# Mutational analysis of a minibinder against YbeY

The target is YbeY, a bacterial endoribonuclease involved in ribosomal RNA maturation. The binding site spans several strands, with adjoining helical and loop residues, and mixes hydrophobic and charged side chains.

Target sequence: MKIILDNRQDDRDISEDLLKKIEKVIVACLEHEGYSDDYEVSLSFVTNDEIKGLNRDYRNIDKVTDVLSFPMLSDEDFDIEYEEYSLGDIVISIDKAEQQAIEYNHSFEREICFLVCHSMFHLLGYDHIQEDEAKAMHVKEKYVLDSLGITRGQKYEQERI

Starting 72-residue minibinder: MRRTLARIRREAVRQVEERGISPEDIIALDLHLAYYRLMPEAAEGLSPEEFERELRAAAEELVRKAEARARQ

Predicted starting complex, target first:
């Protein structure tokens, strides 16, 4: 498992402990879906301004979003013998993640892990356009995060509803 | 088109590694965004040859930027 880190922002330091948690989340998503951990994932931390530009340019939505996912493996390309192939790119706005952590009463680190987990299932080909797909995806996300202890319930941690 | 991306990526990585430059700057988001920008859904009318030419030009620009940063 290889993470290509692309930190484009100065607003917040990204700790090594957080990067280790992110890697555990990514590996757990792959294991949950029966993939090896031989993939590469690009993880970019950006500002609200930069992600708004990406959302406009690649999704035709001129709004800030918390995360964008850019899959690189198509349905026909899930051949696990490609060590060099990236699974895709996860782009997270640090600004929006911090705002959402406050709004949802979560730690920043928990919010980042949720966004990474959500994005990983998108990179693996899941979608949540239809209600059944959304429920199935949320079950997978919860399972992975629970397995890593990234849940609500500690006295000093924020809870997610 | 993924095979073309993979080949161009390997060539770009080789170029910067021969100069002792880390390849992470060129194999991250920006190369993949160039690929998405050139896909048929986004770039109408490109032949396979035009797609390869434009993607290679984008990769070469990323290599030049990585080289310029390494000189600073």
């Amino acid at each position: 498992m290889k993470i290509i880190l692309d930190n484009r922002q100065d607003d917040r330091d990204i700790s090594e402990d957080l990067l280790k948690k992110i890697e555990k989340v990514i590996v757990a998503c792959l294991e949950h879906e029966g993939y090896s951990d031989d993939y590469e994932v690009s993880l970019s931390f950006v500002t609200n301004d930069e992600i708004k530009g990406l959302n406009r340019d690649y999704r035709n939505i001129d709004k800030v979003t918390d995360v964008l996912s850019f899959p690189m493996l198509s349905d026909e390309d899930f051949d696990i013998e490609y060590e060099e192939y990236s699974l895709g790119d996860i782009v997270i706005s640090i600004d929006k993640a911090e705002q959402q952590a406050i709004e949802y009463n979560h730690s920043f680190e928990r919010e980042i892990c949720f966004l990474v987990c959500h994005s990983m299932f998108h990179l693996l080909g899941y979608d949540h356009i239809q209600e059944d797909e959304a429920k199935a995806m949320h079950v997978k996300e919860k399972y992975v995060l629970d397995s890593l202890g990234i849940t609500r319930g500690q006295k000093y941690e924020q809870e997610r509803i | 088109m993924r095979r073309t991306l993979a080949r161009i990526r390997r060539e770009a990585v080789r170029q910067v590694e021969e100069r002792g430059i880390s390849p992470e700057d060129i194999i991250a988001l920006d190369l993949h965004l160039a690929y998405y920008r050139l896909m048929p859904e986004a770039a109408e009318g490109l032949s396979p040859e035009e797609f390869e030419r434009e993607l290679r030009a984008a990769a070469e620009e990323l290599v030049r930027k990585a080289e310029a940063r390494a000189r600073q």

All structures and binding effects here are computed, not measured. Mutations are made in the binder, and each mutant is compared with its parent, the best design so far.

## 1. Tyr35 to Trp

Tyr35, in helix 2, rests against target Met72. With Trp, predicted affinity falls sharply. The mutant cannot be placed reliably, possibly because the larger ring does not fit.

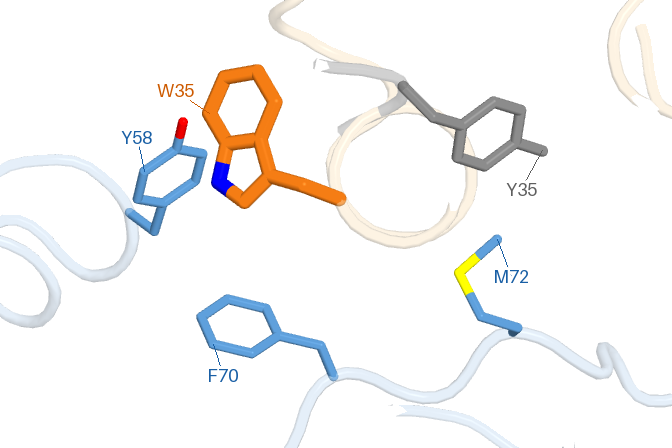
Tyr35 to Trp (old side chain gray, new orange), overlaid on the parent's pose beside target Tyr58, Phe70 and Met72 (blue). These views use one predicted model apiece and draw its polar contacts as dashes; the text follows the consensus of the predictions, so the two can differ.

## 2. Glu24 to Leu and His32 to Tyr

Loop residue Glu24 touches target Ile4, while His32 in helix 2 contacts target Met72 and hydrogen-bonds to target Asp89. This mutant ranks far lower. No dependable pose emerges; Tyr may disrupt the hydrogen bond, but either mutation could be responsible.

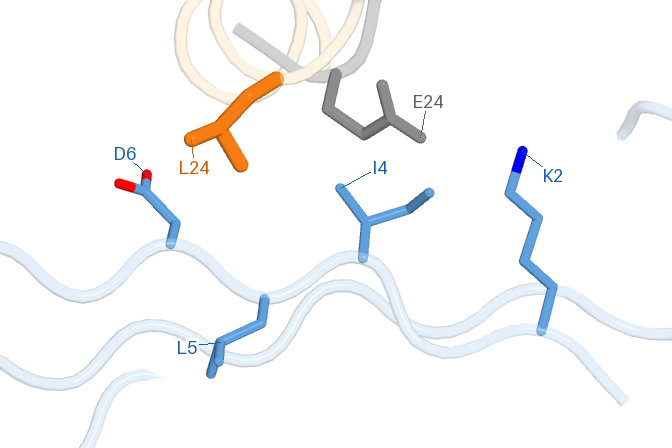
Glu24 to Leu, overlaid on the parent's pose near target Ile4 and Asp6.

## 3. Val63 to Ala

Val63, in helix 3, has no stable target contact. The mutation is predicted to be very harmful. The binder's placement becomes uncertain, which direct contacts do not explain.

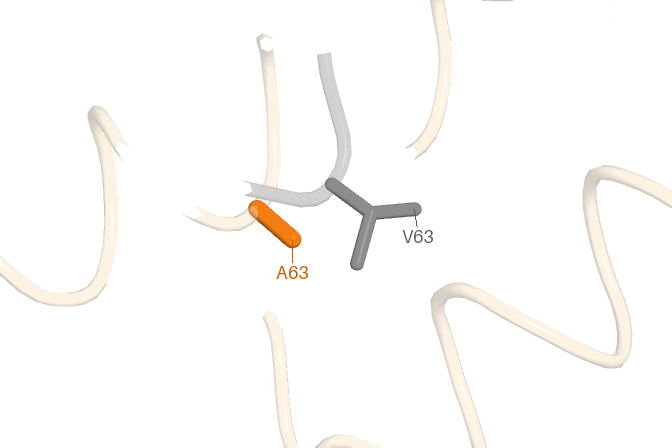
Val63 to Ala, overlaid on the parent's pose with no target residue nearby.

## 4. His32 to Val and Tyr36 to Ile

His32 hydrogen-bonds to target Asp89. One turn along, Tyr36 lies against the target's Tyr58, Phe70 and Met72 and hydrogen-bonds to its Pro71 backbone. Predicted binding is much weaker, with no reliable pose. Neither new side chain can hydrogen-bond, and both are β-branched, which may unsettle the helix.

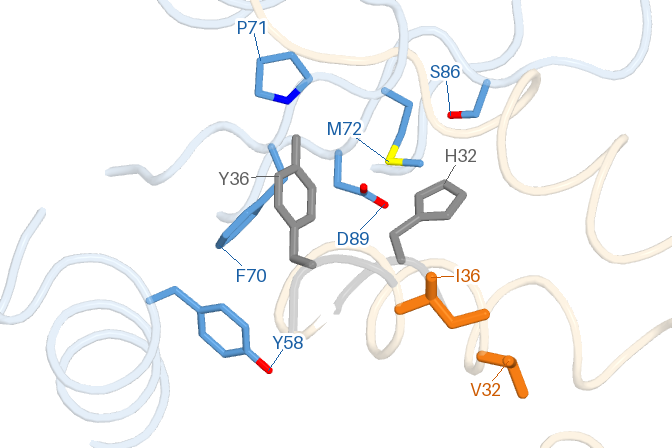
His32 to Val and Tyr36 to Ile, overlaid on the parent's pose near target Tyr58, Phe70, Pro71, Met72 and Asp89.

## 5. Arg10 to Val and Ile27 to Ser

Arg10, in helix 1, has no lasting target contact, and loop residue Ile27 touches target Ile4. Predicted affinity rises, and this mutant becomes the parent.

Val10 finds no steady partner, but Ser27 hydrogen-bonds to target Arg8, the likelier source of the gain. The pose shifts, so binder Arg9 loses its salt bridge to target Glu40 and binder Arg69 approaches target Arg8.

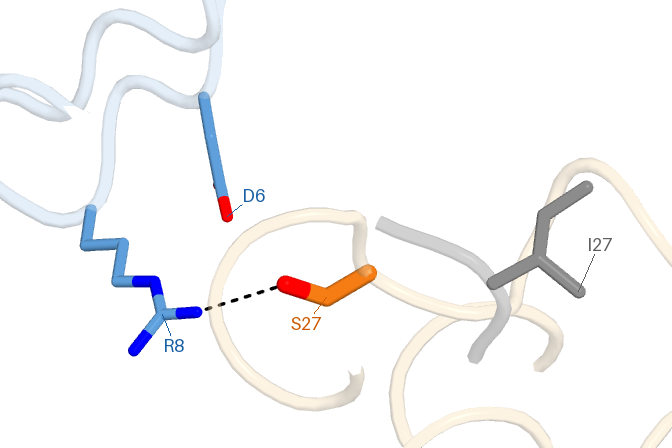
Ile27 to Ser near target Asp6 and Arg8, with the old binder overlaid on the new pose.

## 6. Arg2 to Pro and His32 to Glu

Arg2, in helix 1, hydrogen-bonds to the target's Met72 backbone, and His32 to its Asp89. The pair is expected to hurt badly. The complex is poorly defined, perhaps because Glu repels target Asp89 while Pro cannot donate a hydrogen bond.

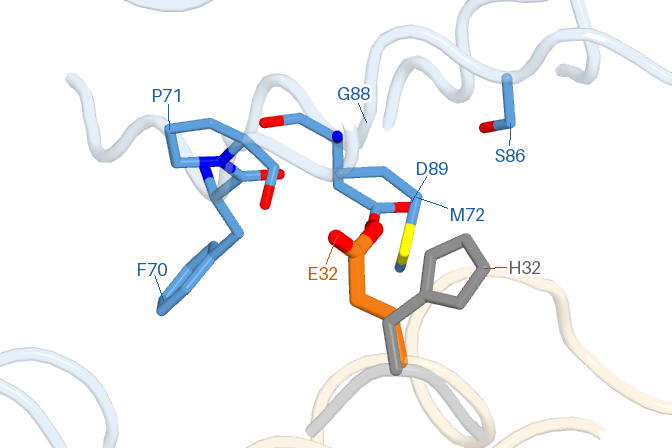
His32 to Glu, with target Met72 and Asp89.

## 7. Ser27 to Gly and Leu33 to Ala

Ser27 hydrogen-bonds to target Arg8. Leu33, in helix 2, sits against target Tyr58 and Phe70, its backbone hydrogen-bonded to the former. The mutant ranks far below the parent and has no convincing pose. Losing the hydroxyl, the hydrophobic bulk or both could account for this.

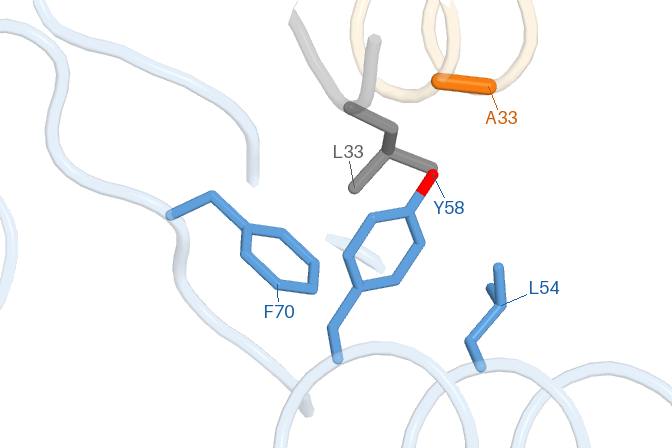
Leu33 to Ala, with target Leu54, Tyr58 and Phe70.

## 8. Leu33 to Met and Tyr35 to Met

Leu33 contacts target Tyr58 and Phe70, and Tyr35 contacts target Met72. Predicted affinity falls steeply. Both methionines keep these partners and Met33 also reaches target Leu54, so contacts do not explain the loss. Ordering flexible side chains may carry a cost.

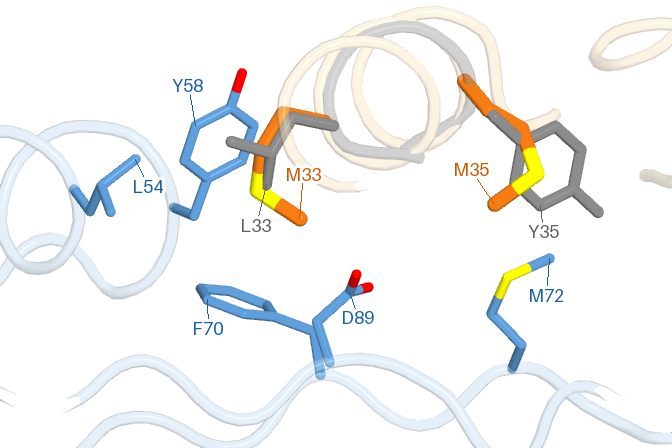
Leu33 to Met and Tyr35 to Met, with target Leu54, Tyr58, Phe70 and Met72.

## 9. Ser27 to Val and Arg37 to Phe

Ser27 hydrogen-bonds to target Arg8, while Arg37 in helix 2 lies against target Tyr58 and hydrogen-bonds to it. The combination is predicted to be highly harmful. No clear binding mode remains, plausibly because neither nonpolar side chain can supply those bonds.

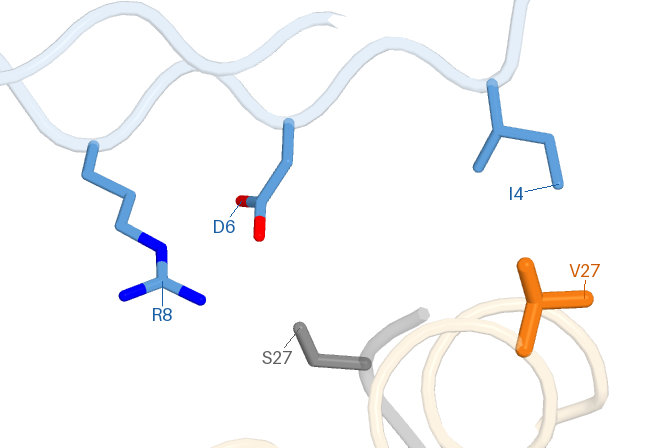
Ser27 to Val, overlaid on the parent's pose near target Ile4, Asp6 and Arg8.

## 10. Val10 to Arg

Val10 makes no persistent target contact. Restoring the original Arg is predicted to be harmless, with about the same rank, and the parent keeps Val. Arg10 also lacks a steady partner, and the result points to Ser27 as the useful mutation in mutant 5.

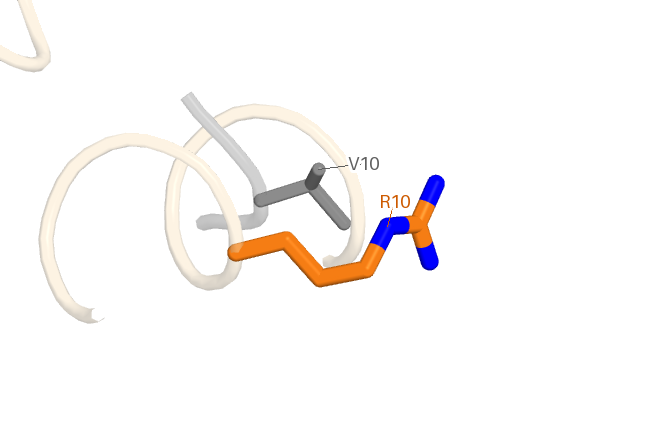
Val10 to Arg, with no target residue close enough to draw.

## 11. Arg2 to His and His32 to Lys

Arg2 hydrogen-bonds to the target's Met72 backbone, and His32 touches its Met72 and Asp89. Predicted binding is far weaker.

In a shifted pose, His2 meets target Asp79 and Lys32 forms a salt bridge with target Asp89. Binder positions 2, 32, 35 and 36 all lose target Met72, which probably outweighs the new charge pair.

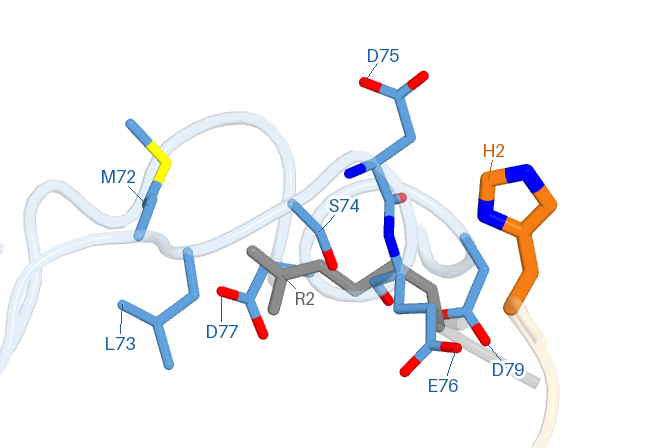
Arg2 to His, with target Met72, Asp77 and Asp79.

## 12. Leu29 to Tyr and His32 to Asn

Leu29, in helix 2, nestles against target Phe70, Asp89 and Val91, and His32 contacts target Met72 and Asp89. A large fall in predicted affinity follows, leaving the pose uncertain. Tyr may crowd the strands, or Asn may not reproduce the histidine ring's fit.

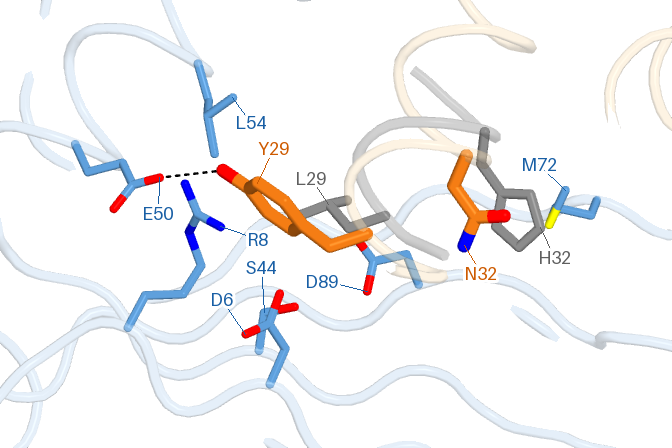
Leu29 to Tyr and His32 to Asn, with target Arg8, Ser44, Leu54, Met72 and Asp89.

## 13. Asp30 to Pro and Leu33 to Gly

Asp30, in helix 2, forms a salt bridge with target Arg8, and Leu33 contacts target Tyr58 and Phe70. These mutations are expected to hurt severely. The binder has no settled placement; both side-chain interactions are removed, and Pro and Gly may destabilize the helix.

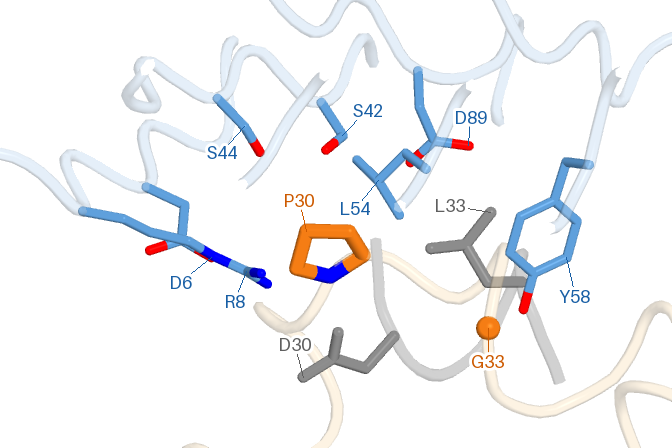
Asp30 to Pro and Leu33 to Gly, overlaid on the parent's pose near target Arg8, Leu54 and Tyr58.

## 14. Asp30 to Trp

Asp30 pairs with the positive charge of target Arg8. The mutant ranks lower. Trp30 reaches target Leu54, but target Arg8 loses both the salt bridge and its hydrogen bond with binder Ser27. Neither the new packing nor the separation of binder Arg69 from that arginine appears to compensate.

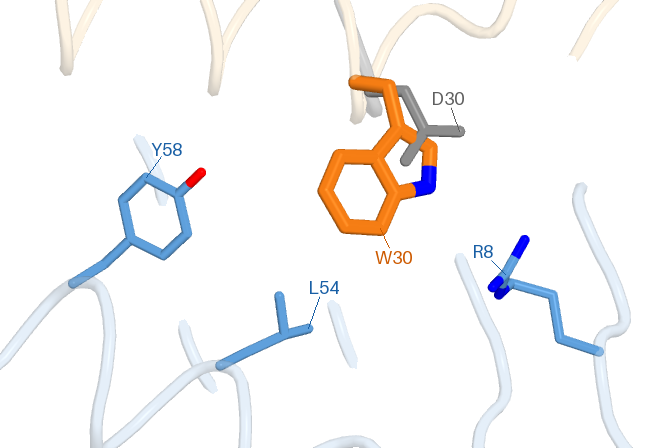
Asp30 to Trp, with target Arg8, Leu54 and Tyr58.

## 15. Ala28 to Val and Arg69 to Lys

Ala28, in helix 2, only grazes target Ile4, Ser42 and Asp89. Arg69, in helix 3, forms a salt bridge with target Asp6 but lies near the like charge of target Arg8. Predicted binding is stronger, and both mutations are carried forward.

Val28 settles against target Ile4, while Lys69 has no regular target contact. Fuller hydrophobic packing, reduced repulsion or both may contribute.

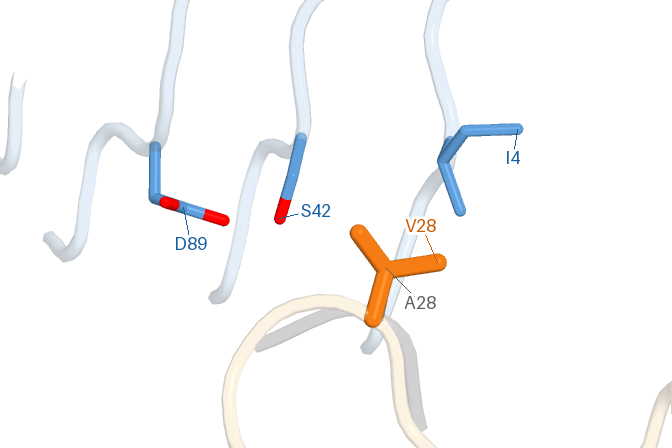
Ala28 to Val, with target Ile4, Ser42 and Asp89.

## 16. Val63 to Ala

Val63 still has no stable target contact in the current parent. Here the mutation is predicted to be helpful, and it is retained. Ala63 makes no steady contact either, so the interface does not explain the contrast with mutant 3. The intervening mutations may have changed how helix 3 packs.

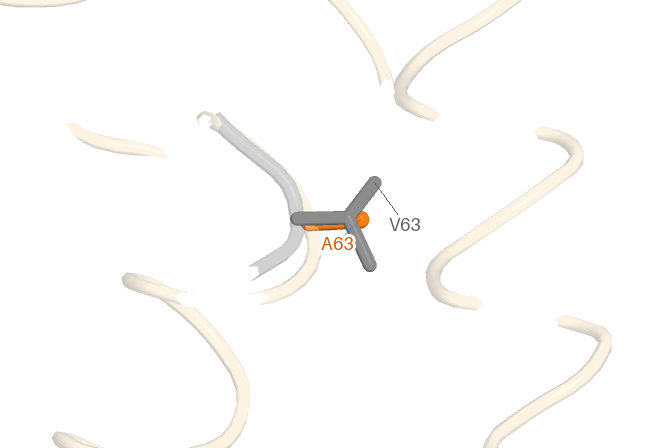
Val63 to Ala, with no target residue in view.

## What the predictions favor

The best design is mutant 16: MRRTLARIRVEAVRQVEERGISPEDISVLDLHLAYYRLMPEAAEGLSPEEFERELRAAAEELARKAEAKARQ

It ranks far higher than the start, has a confidently predicted interface, and carries Arg10 to Val, Ile27 to Ser, Ala28 to Val, Val63 to Ala and Arg69 to Lys.

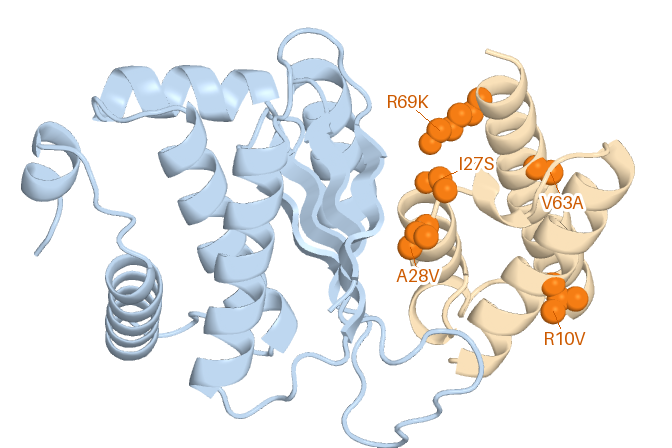
The final complex, with the target pale blue, the binder pale orange and side chains that differ from the start as orange spheres.

Binder helix 2 carries most of the interface. The predictions favor aliphatic side chains at Val28, Leu29 and Leu33, against target Ile4, Val91 and the Tyr58/Phe70 pair, respectively. Around target Met72 they favor the rings of binder His32, Tyr35 and Tyr36.

Polar groups complete the fit. Binder Ser27 and Asp30 offer a small hydroxyl and a negative charge to target Arg8. Binder Arg2 and Tyr36 hydrogen-bond to the target backbone, His32 to target Asp89, and Arg37 to target Tyr58. Many of these positions are mutated only in pairs, so their individual requirements remain inferences.

The predictions argue against Trp at binder positions 30 or 35, and against combinations that replace His32 or Leu33, strip hydrogen bonds, or put Pro and Gly into helix 2. Away from the interface, position 10 accepts Arg or Val, whereas Ala63 is favored only in the later parent and should not be assumed to transfer to other designs.